The target was the fatty acid metabolism regulator protein from Desulfovibrionaceae.

Target sequence: MKRDIILDTAARLFAERGFSNTPTSLLAKEAGVAEGTIFRHFRTKDDIFLTLITNVKNQLIEDIEKYLEVREPENALEKVESVIKSFYVFVKKNHMEFSLIFRDAPTRYCGNSEDFFIQIKEIYAYVTGYLCDSIDEGKLDGSIIADIDAQETADMLMATMVGLVRGMHFGFIEPSDNMLKTVLRNFKKILC

Starting nanobody, numbered sequentially along the chain: QWQLVESGGGLVQAGGSLRLSCTASGFLLFLYRSGWYRQTAGNEREWVAFIYQAGTTKYADSVKGRFTISRDNAKNTVYLQMNSLKPEDTAVYYCATQLHGFPDLSSWGQGTPVTVSS

All structures and binding outcomes here were computed predictions, not measurements.

## Step 1: Positions 32 and 99

When Tyr32→Asp/Leu99→Ile was made in the starting binder, it was predicted to bind far worse, so the start remained the parent, the best design so far. Binder Tyr32 had hydrogen-bonded to target Glu122, while Leu99 lay against target Lys121, Glu122 and Ala125. The variant could not be placed reliably. Aspartate may have been repelled by Glu122, but the swaps were not tested separately.

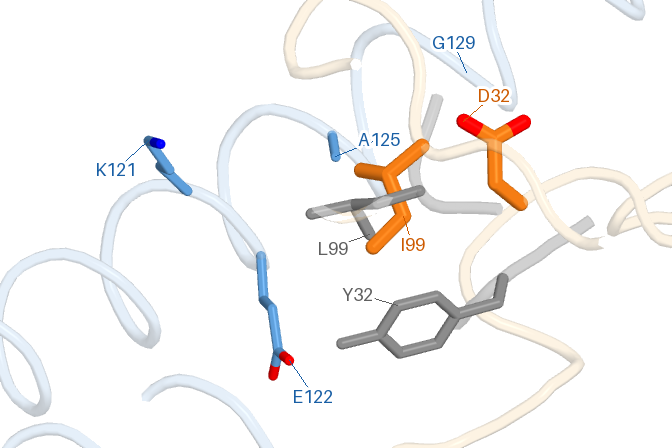
Tyr32→Asp/Leu99→Ile, with old side chains in gray, new ones in orange, and target Lys121, Glu122, Ala125 and Gly129 in blue. Each close-up shows one of several predicted models, with close polar atoms joined by dashes; the discussion ignores those that don't recur across predictions.

## Step 2: Positions 52 and 104

Against the parent, Tyr52→Asn/Asp104→Glu was predicted to give a better binder, and it became the new parent. Where Tyr52 had only rested against target Asp133, asparagine added a hydrogen bond. Asp104 had lacked a steady partner, but glutamate, one carbon longer, formed a salt bridge with target Lys121. Elsewhere, binder Thr56 gained a hydrogen bond to target Glu137, and binder Phe102 met target Tyr124.

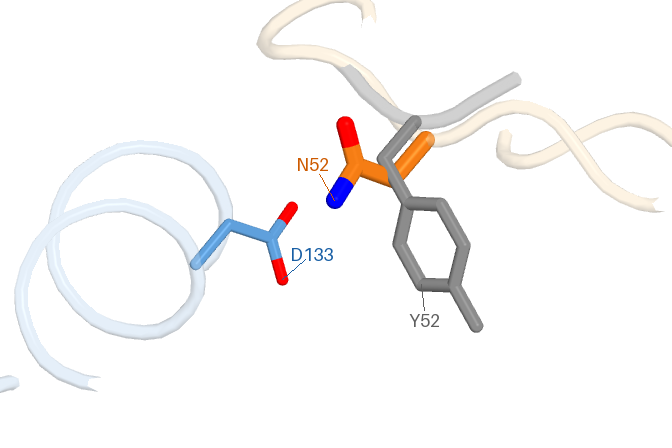
Tyr52→Asn beside target Asp133.

## Step 3: Positions 100 and 102

In short, the prediction for His100→Phe/Phe102→Val was far worse. In the parent's CDR3 loop, His100 had touched target Gly129 and Cys132 and hydrogen-bonded to Gln151, while Phe102 covered target Lys121, Tyr124 and Ala125. No dependable pose emerged. Phenylalanine cannot supply histidine's hydrogen bond, and valine offers less surface than a ring, so either could have contributed.

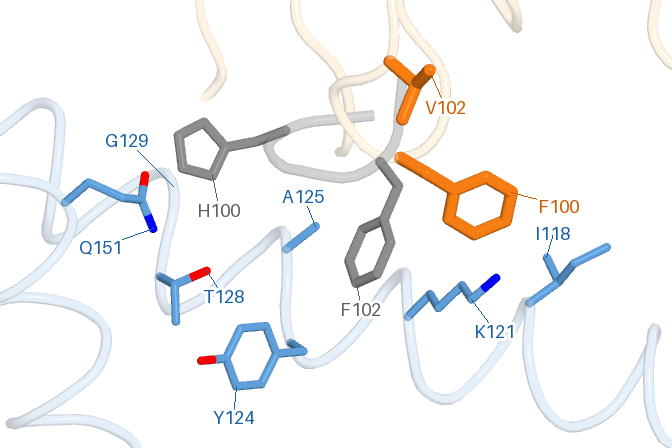
His100→Phe/Phe102→Val laid onto the parent's pose, near target Lys121, Tyr124, Ala125, Gly129 and Gln151.

## Step 4: Positions 32 and 33

For Tyr32→His/Arg33→Asn, predicted binding was far lower. These CDR1 neighbours had engaged target acids, Tyr32 through a hydrogen bond to Glu122 and Arg33 through a salt bridge with Asp133. The shorter replacements may have failed to reach them, although the modelled complex was too uncertain to show this.

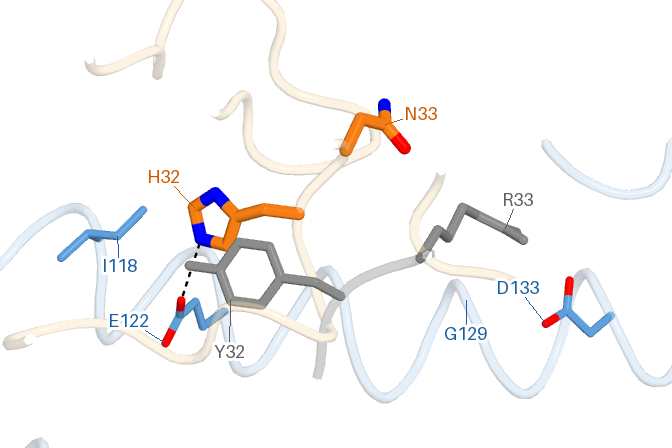
Tyr32→His/Arg33→Asn with target Ile118, Glu122, Gly129 and Asp133.

## Step 5: Positions 33 and 53

With Arg33→Tyr/Gln53→Leu, the nanobody was expected to bind better, and both swaps were carried forward. Tyr33 replaced the salt bridge to target Asp133 with a hydrogen bond and packing. Gln53 had only skimmed the target, whereas leucine settled against target Gly129 and Tyr130, its backbone hydrogen-bonding to Asp133. A nonpolar side chain plausibly suited the surface formed by a glycine and an aromatic ring.

Binder Ala54 also gained a backbone hydrogen bond to target Lys79, and binder His100 reached target Ala125. The gains apparently outweighed losing the Asn52 hydrogen bond and the Phe102 contact with target Tyr124 from step 2.

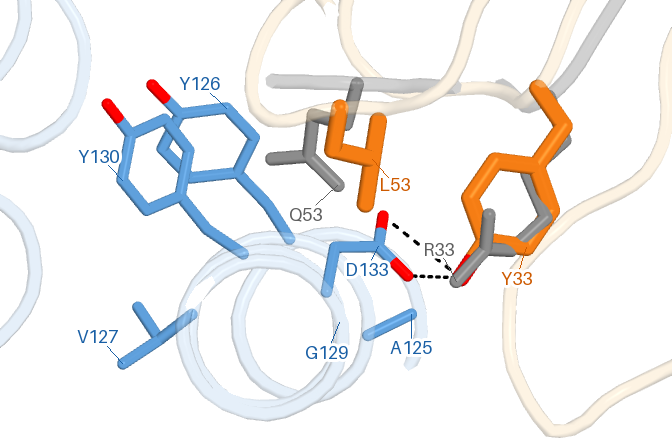
Arg33→Tyr/Gln53→Leu near target Gly129, Tyr130 and Asp133.

## Step 6: Positions 52 and 102

Compared with the new parent, Asn52→Arg/Phe102→Tyr was predicted to leave a poorer binder. Arg52 kept asparagine's contact with target Asp133 and added salt bridges to it and Asp136, while Tyr102 covered target Lys121 and Ala125 as phenylalanine had. However, binder Ala54 lost its backbone bond to target Lys79. Exposed salt bridges compete with water, so they may not have repaid that loss.

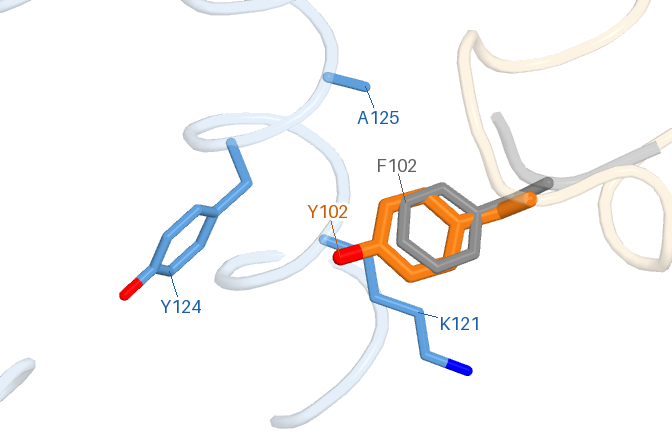
Phe102→Tyr beside target Lys121, Tyr124 and Ala125.

## Step 7: Positions 33 and 99

The computed verdict on Tyr33→Phe/Leu99→Asp was far worse, with no trustworthy placement of the binder. Phenylalanine lacked the hydroxyl that Tyr33 had offered target Asp133. Aspartate put a negative charge where Leu99 had nestled against target Lys121, Glu122 and Ala125, probably an awkward site so near another acid.

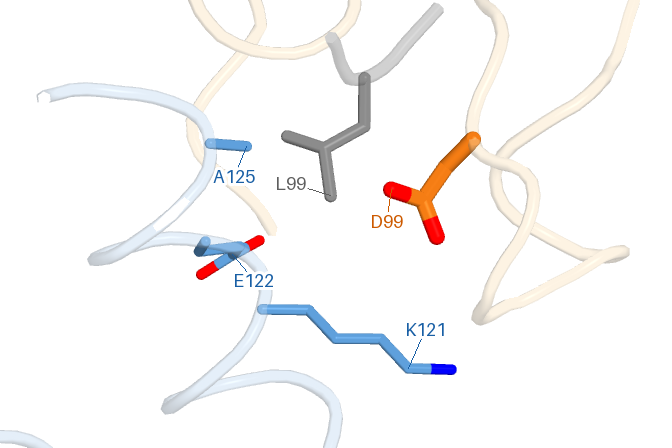
Leu99→Asp laid onto the parent's pose, with target Lys121, Glu122 and Ala125.

## Step 8: Positions 54 and 100

For Ala54→Met/His100→Gly, modelled binding fell sharply. Ala54 had touched target Tyr130 and bonded to Lys79. Methionine spread over those residues and Asp133, Ser134 and Glu137, but without the hydrogen bond. Gly100 merely grazed target Ala125, giving up histidine's contacts with target Gly129, Cys132 and Gln151, and binder Phe30 left target Glu65. Broader contact in one loop did not appear to offset the losses.

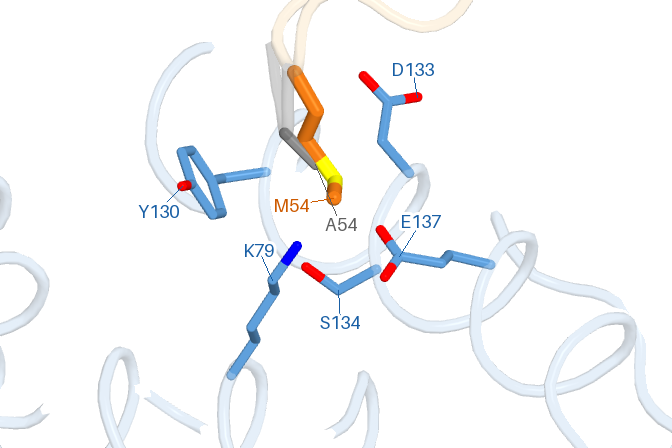
Ala54→Met among target Lys79, Tyr130, Asp133, Ser134 and Glu137.

## Step 9: Positions 102 and 105

Once Phe102→Asp/Leu105→Glu was made, the nanobody was predicted to bind worse. Both old side chains had leaned on target Lys121, and Phe102 on Ala125 too, yet neither acid found a steady partner. The pose shifted: binder Leu28 and Leu31 picked up contacts, while binder Trp2 left target Ile118 and binder Phe30 left target Ile61 and Glu65. Placing acids near a lysine did not guarantee a salt bridge.

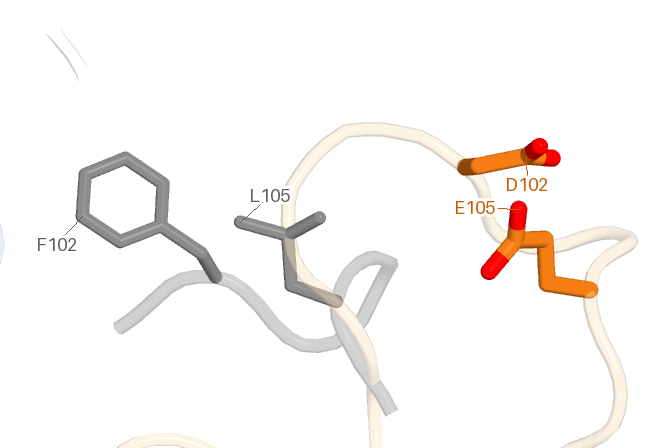
Phe102→Asp/Leu105→Glu with the parent laid onto the new pose and no target residue near enough to draw.

## Step 10: Positions 100 and 105

Against the parent, His100→Glu/Leu105→Trp was predicted to make a much poorer binder, whose position on the target was unresolved. Glutamate may have been ill suited to histidine's largely nonpolar seat on target Ala125, Gly129 and Cys132. Tryptophan may also have been too bulky where leucine had met target Lys121.

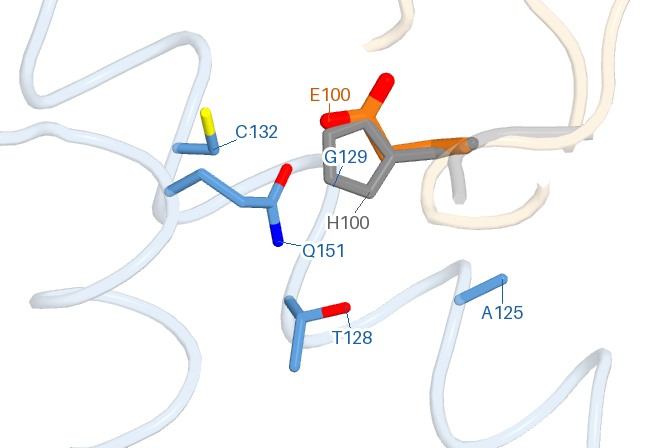
His100→Glu with target Ala125, Thr128, Gly129, Cys132 and Gln151.

## Step 11: Positions 32 and 99

Put briefly, Tyr32→Arg/Leu99→Asn was computed to be far worse. Arg32 exchanged tyrosine's hydrogen bond and packing against target Glu122 for a salt bridge. Asn99 kept target Ala125 but lost Lys121 and Glu122, and binder Leu31 also withdrew from Glu122. This suggested that the target glutamate needed close packing as well as a polar partner.

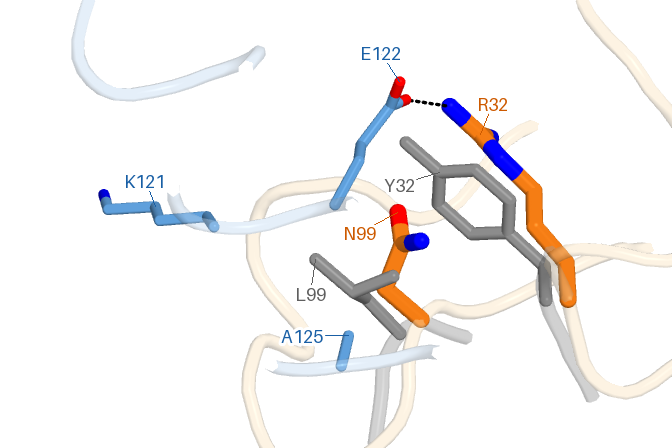
Tyr32→Arg/Leu99→Asn around target Lys121, Glu122 and Ala125.

## Step 12: Positions 32 and 54

For Tyr32→Phe/Ala54→Ser, expected binding was much lower. Ser54 preserved alanine's contacts and added a hydrogen bond to target Glu137. Phe32, lacking the hydroxyl, lost the bond to target Glu122 and hardly reached it, while binder Trp2 and Leu105 came away from target Ile118 and Lys121, respectively. The missing hydroxyl seemed the likelier cause, though serine could not be cleared.

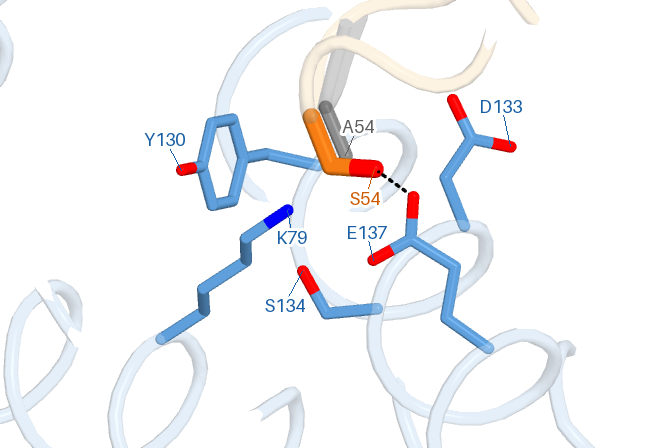
Ala54→Ser near target Lys79, Tyr130 and Glu137.

## Step 13: Positions 27 and 99

With Phe27→Lys/Leu99→Thr, the nanobody was predicted to bind worse. Phe27 had only brushed target Glu122, and lysine packed against it and formed a salt bridge. The smaller Thr99, however, kept just a faint touch on target Ala125, and binder Leu31 and Tyr32 stopped packing against Glu122. As in step 11, a charge pair seemed a poor substitute for a snug fit.

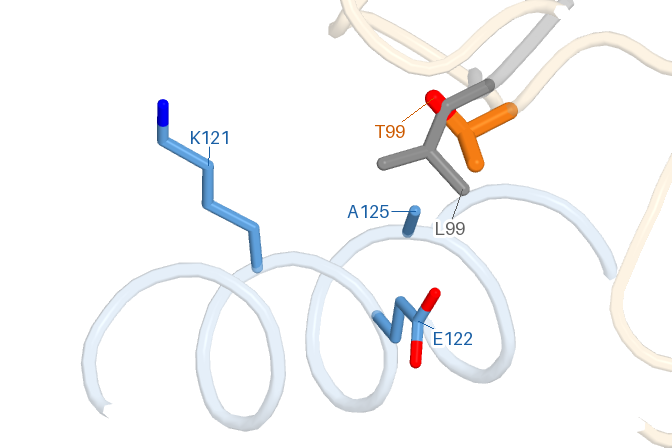
Leu99→Thr beside target Lys121, Glu122 and Ala125.

## Step 14: Positions 30 and 105

Relative to the parent, Phe30→Ile/Leu105→Asp was predicted to yield a better binder, and it became the parent. Ile30 retained target Glu65 but gave up phenylalanine's contacts with Ile61 and Tyr126. Asp105 turned leucine's packing against target Lys121 into a salt bridge, joining binder Glu104.

That bridge was a plausible source of the gain, though neither swap was isolated. Unlike in step 9, the acid at 105 was shorter and binder Phe102 remained, perhaps holding the loop in place.

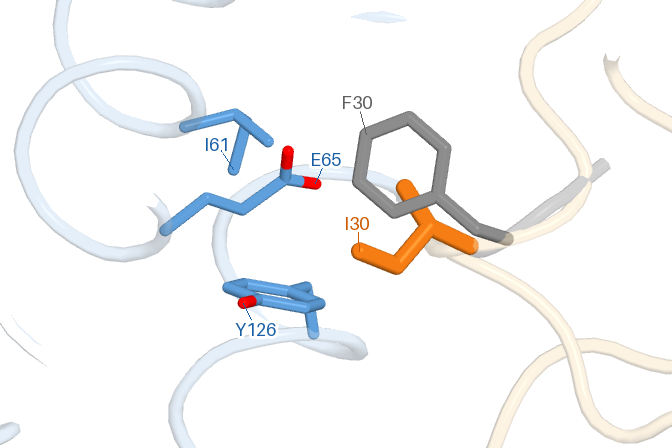
Phe30→Ile with target Ile61, Glu65 and Tyr126.

## Step 15: Positions 28 and 32

In a word, the prediction for Leu28→Asn/Tyr32→Trp was worse. Leu28 had scarcely reached target Asn58, and asparagine made no lasting contact. Trp32 kept both the hydrogen bond and the packing with target Glu122, so the local contacts did not explain the decline. Farther away, binder Thr56 lost its bond to target Glu137.

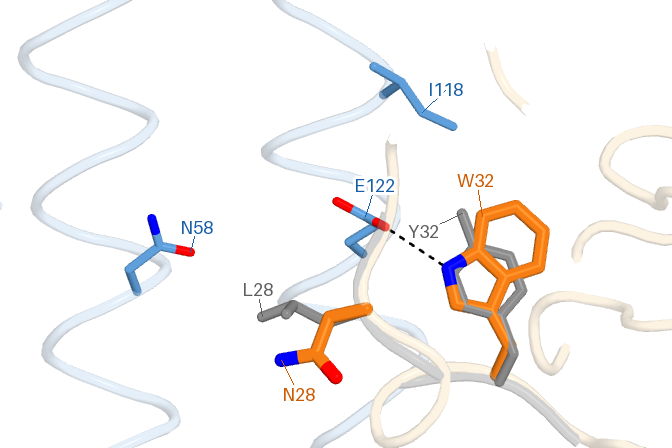
Leu28→Asn/Tyr32→Trp near target Asn58, Ile118 and Glu122.

## Step 16: Positions 31 and 53

For Leu31→Gln/Leu53→Asn, computed binding dropped steeply, and no reliable complex emerged. Leu31 had sat among target Lys57, Ile61, Glu122 and Tyr126, and Leu53 against target Gly129 and Tyr130. Amides are costly to bury without hydrogen-bond partners, which may have counted against either swap.

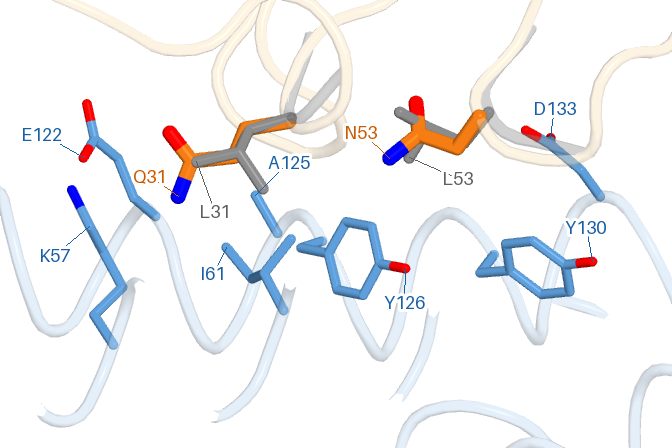
Leu31→Gln/Leu53→Asn with target Lys57, Ile61, Glu122, Tyr126, Tyr130 and Asp133.

## Step 17: Positions 31 and 32

When Leu31→Tyr/Tyr32→Phe was made, the nanobody was expected to bind far worse. Its pose was too uncertain for new contacts to be read. Tyrosine may have overfilled leucine's niche by target Ile61 and Tyr126, while Phe32 again had no hydroxyl for target Glu122.

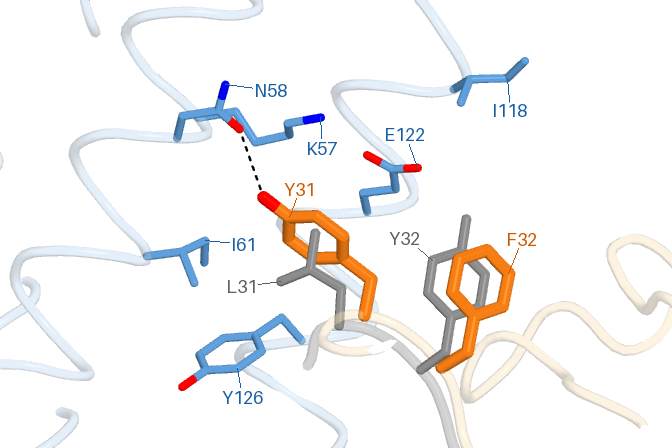
Leu31→Tyr/Tyr32→Phe near target Lys57, Ile61, Glu122 and Tyr126.

## Step 18: Positions 32 and 52

Against the parent, Tyr32→Arg/Asn52→Tyr was predicted to leave a much poorer binder. Arg32 again traded tyrosine's hydrogen bond and packing for a salt bridge with target Glu122. Tyr52, the starting residue, touched target Asp133 as asparagine had, and binder His100 gained packing against target Gln151. With binder Leu99 intact this time, suspicion fell more on arginine, although the reversion at 52 may have contributed.

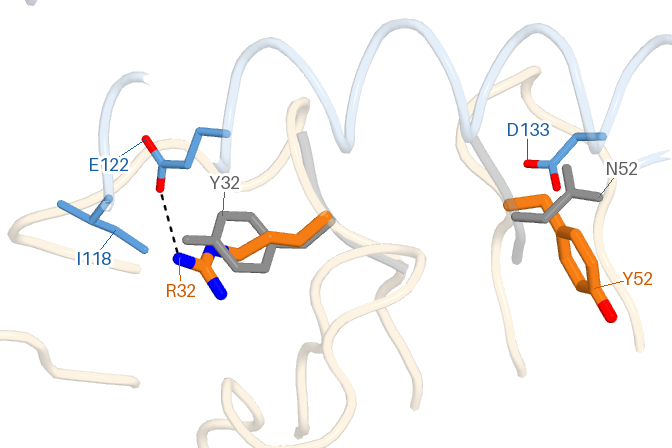
Tyr32→Arg/Asn52→Tyr with target Ile118, Glu122 and Asp133.

## What the predictions favored

The best design came from step 14 and was predicted to bind far better than the start. It carried Tyr52→Asn/Asp104→Glu, Arg33→Tyr/Gln53→Leu and Phe30→Ile/Leu105→Asp, and its interface was modelled with confidence.

Final sequence: QWQLVESGGGLVQAGGSLRLSCTASGFLLILYYSGWYRQTAGNEREWVAFINLAGTTKYADSVKGRFTISRDNAKNTVYLQMNSLKPEDTAVYYCATQLHGFPEDSSWGQGTPVTVSS

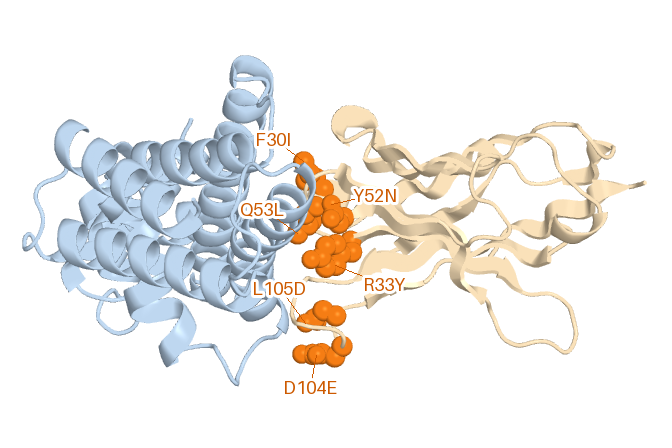
The whole final complex, with the target in pale blue, the binder in pale orange and side chains that differ from the start as orange spheres.

Because swaps came in pairs, preferences at single positions remained inferences. The predictions favored nonpolar packing along the target's helices: binder Leu31 by target Ile61 and Tyr126, binder Leu53 on target Gly129 and Tyr130, and binder Leu99 and Phe102 over target Lys121 and Ala125.

They also favored rings that could both pack and hydrogen-bond, with binder Tyr32, Tyr33 and His100 bonding to target Glu122, Asp133 and Gln151, respectively. Compact residues suited binder positions 52 and 54, and acids at 104 and 105 suited target Lys121 with Phe102 still present.

The predictions disfavored variants that made the leucines at 31, 53 or 99 polar, replaced Tyr32, His100 or Phe102, or enlarged positions 52 and 54. New salt bridges accompanied predicted gains only where the central packing and the existing hydrogen bonds survived.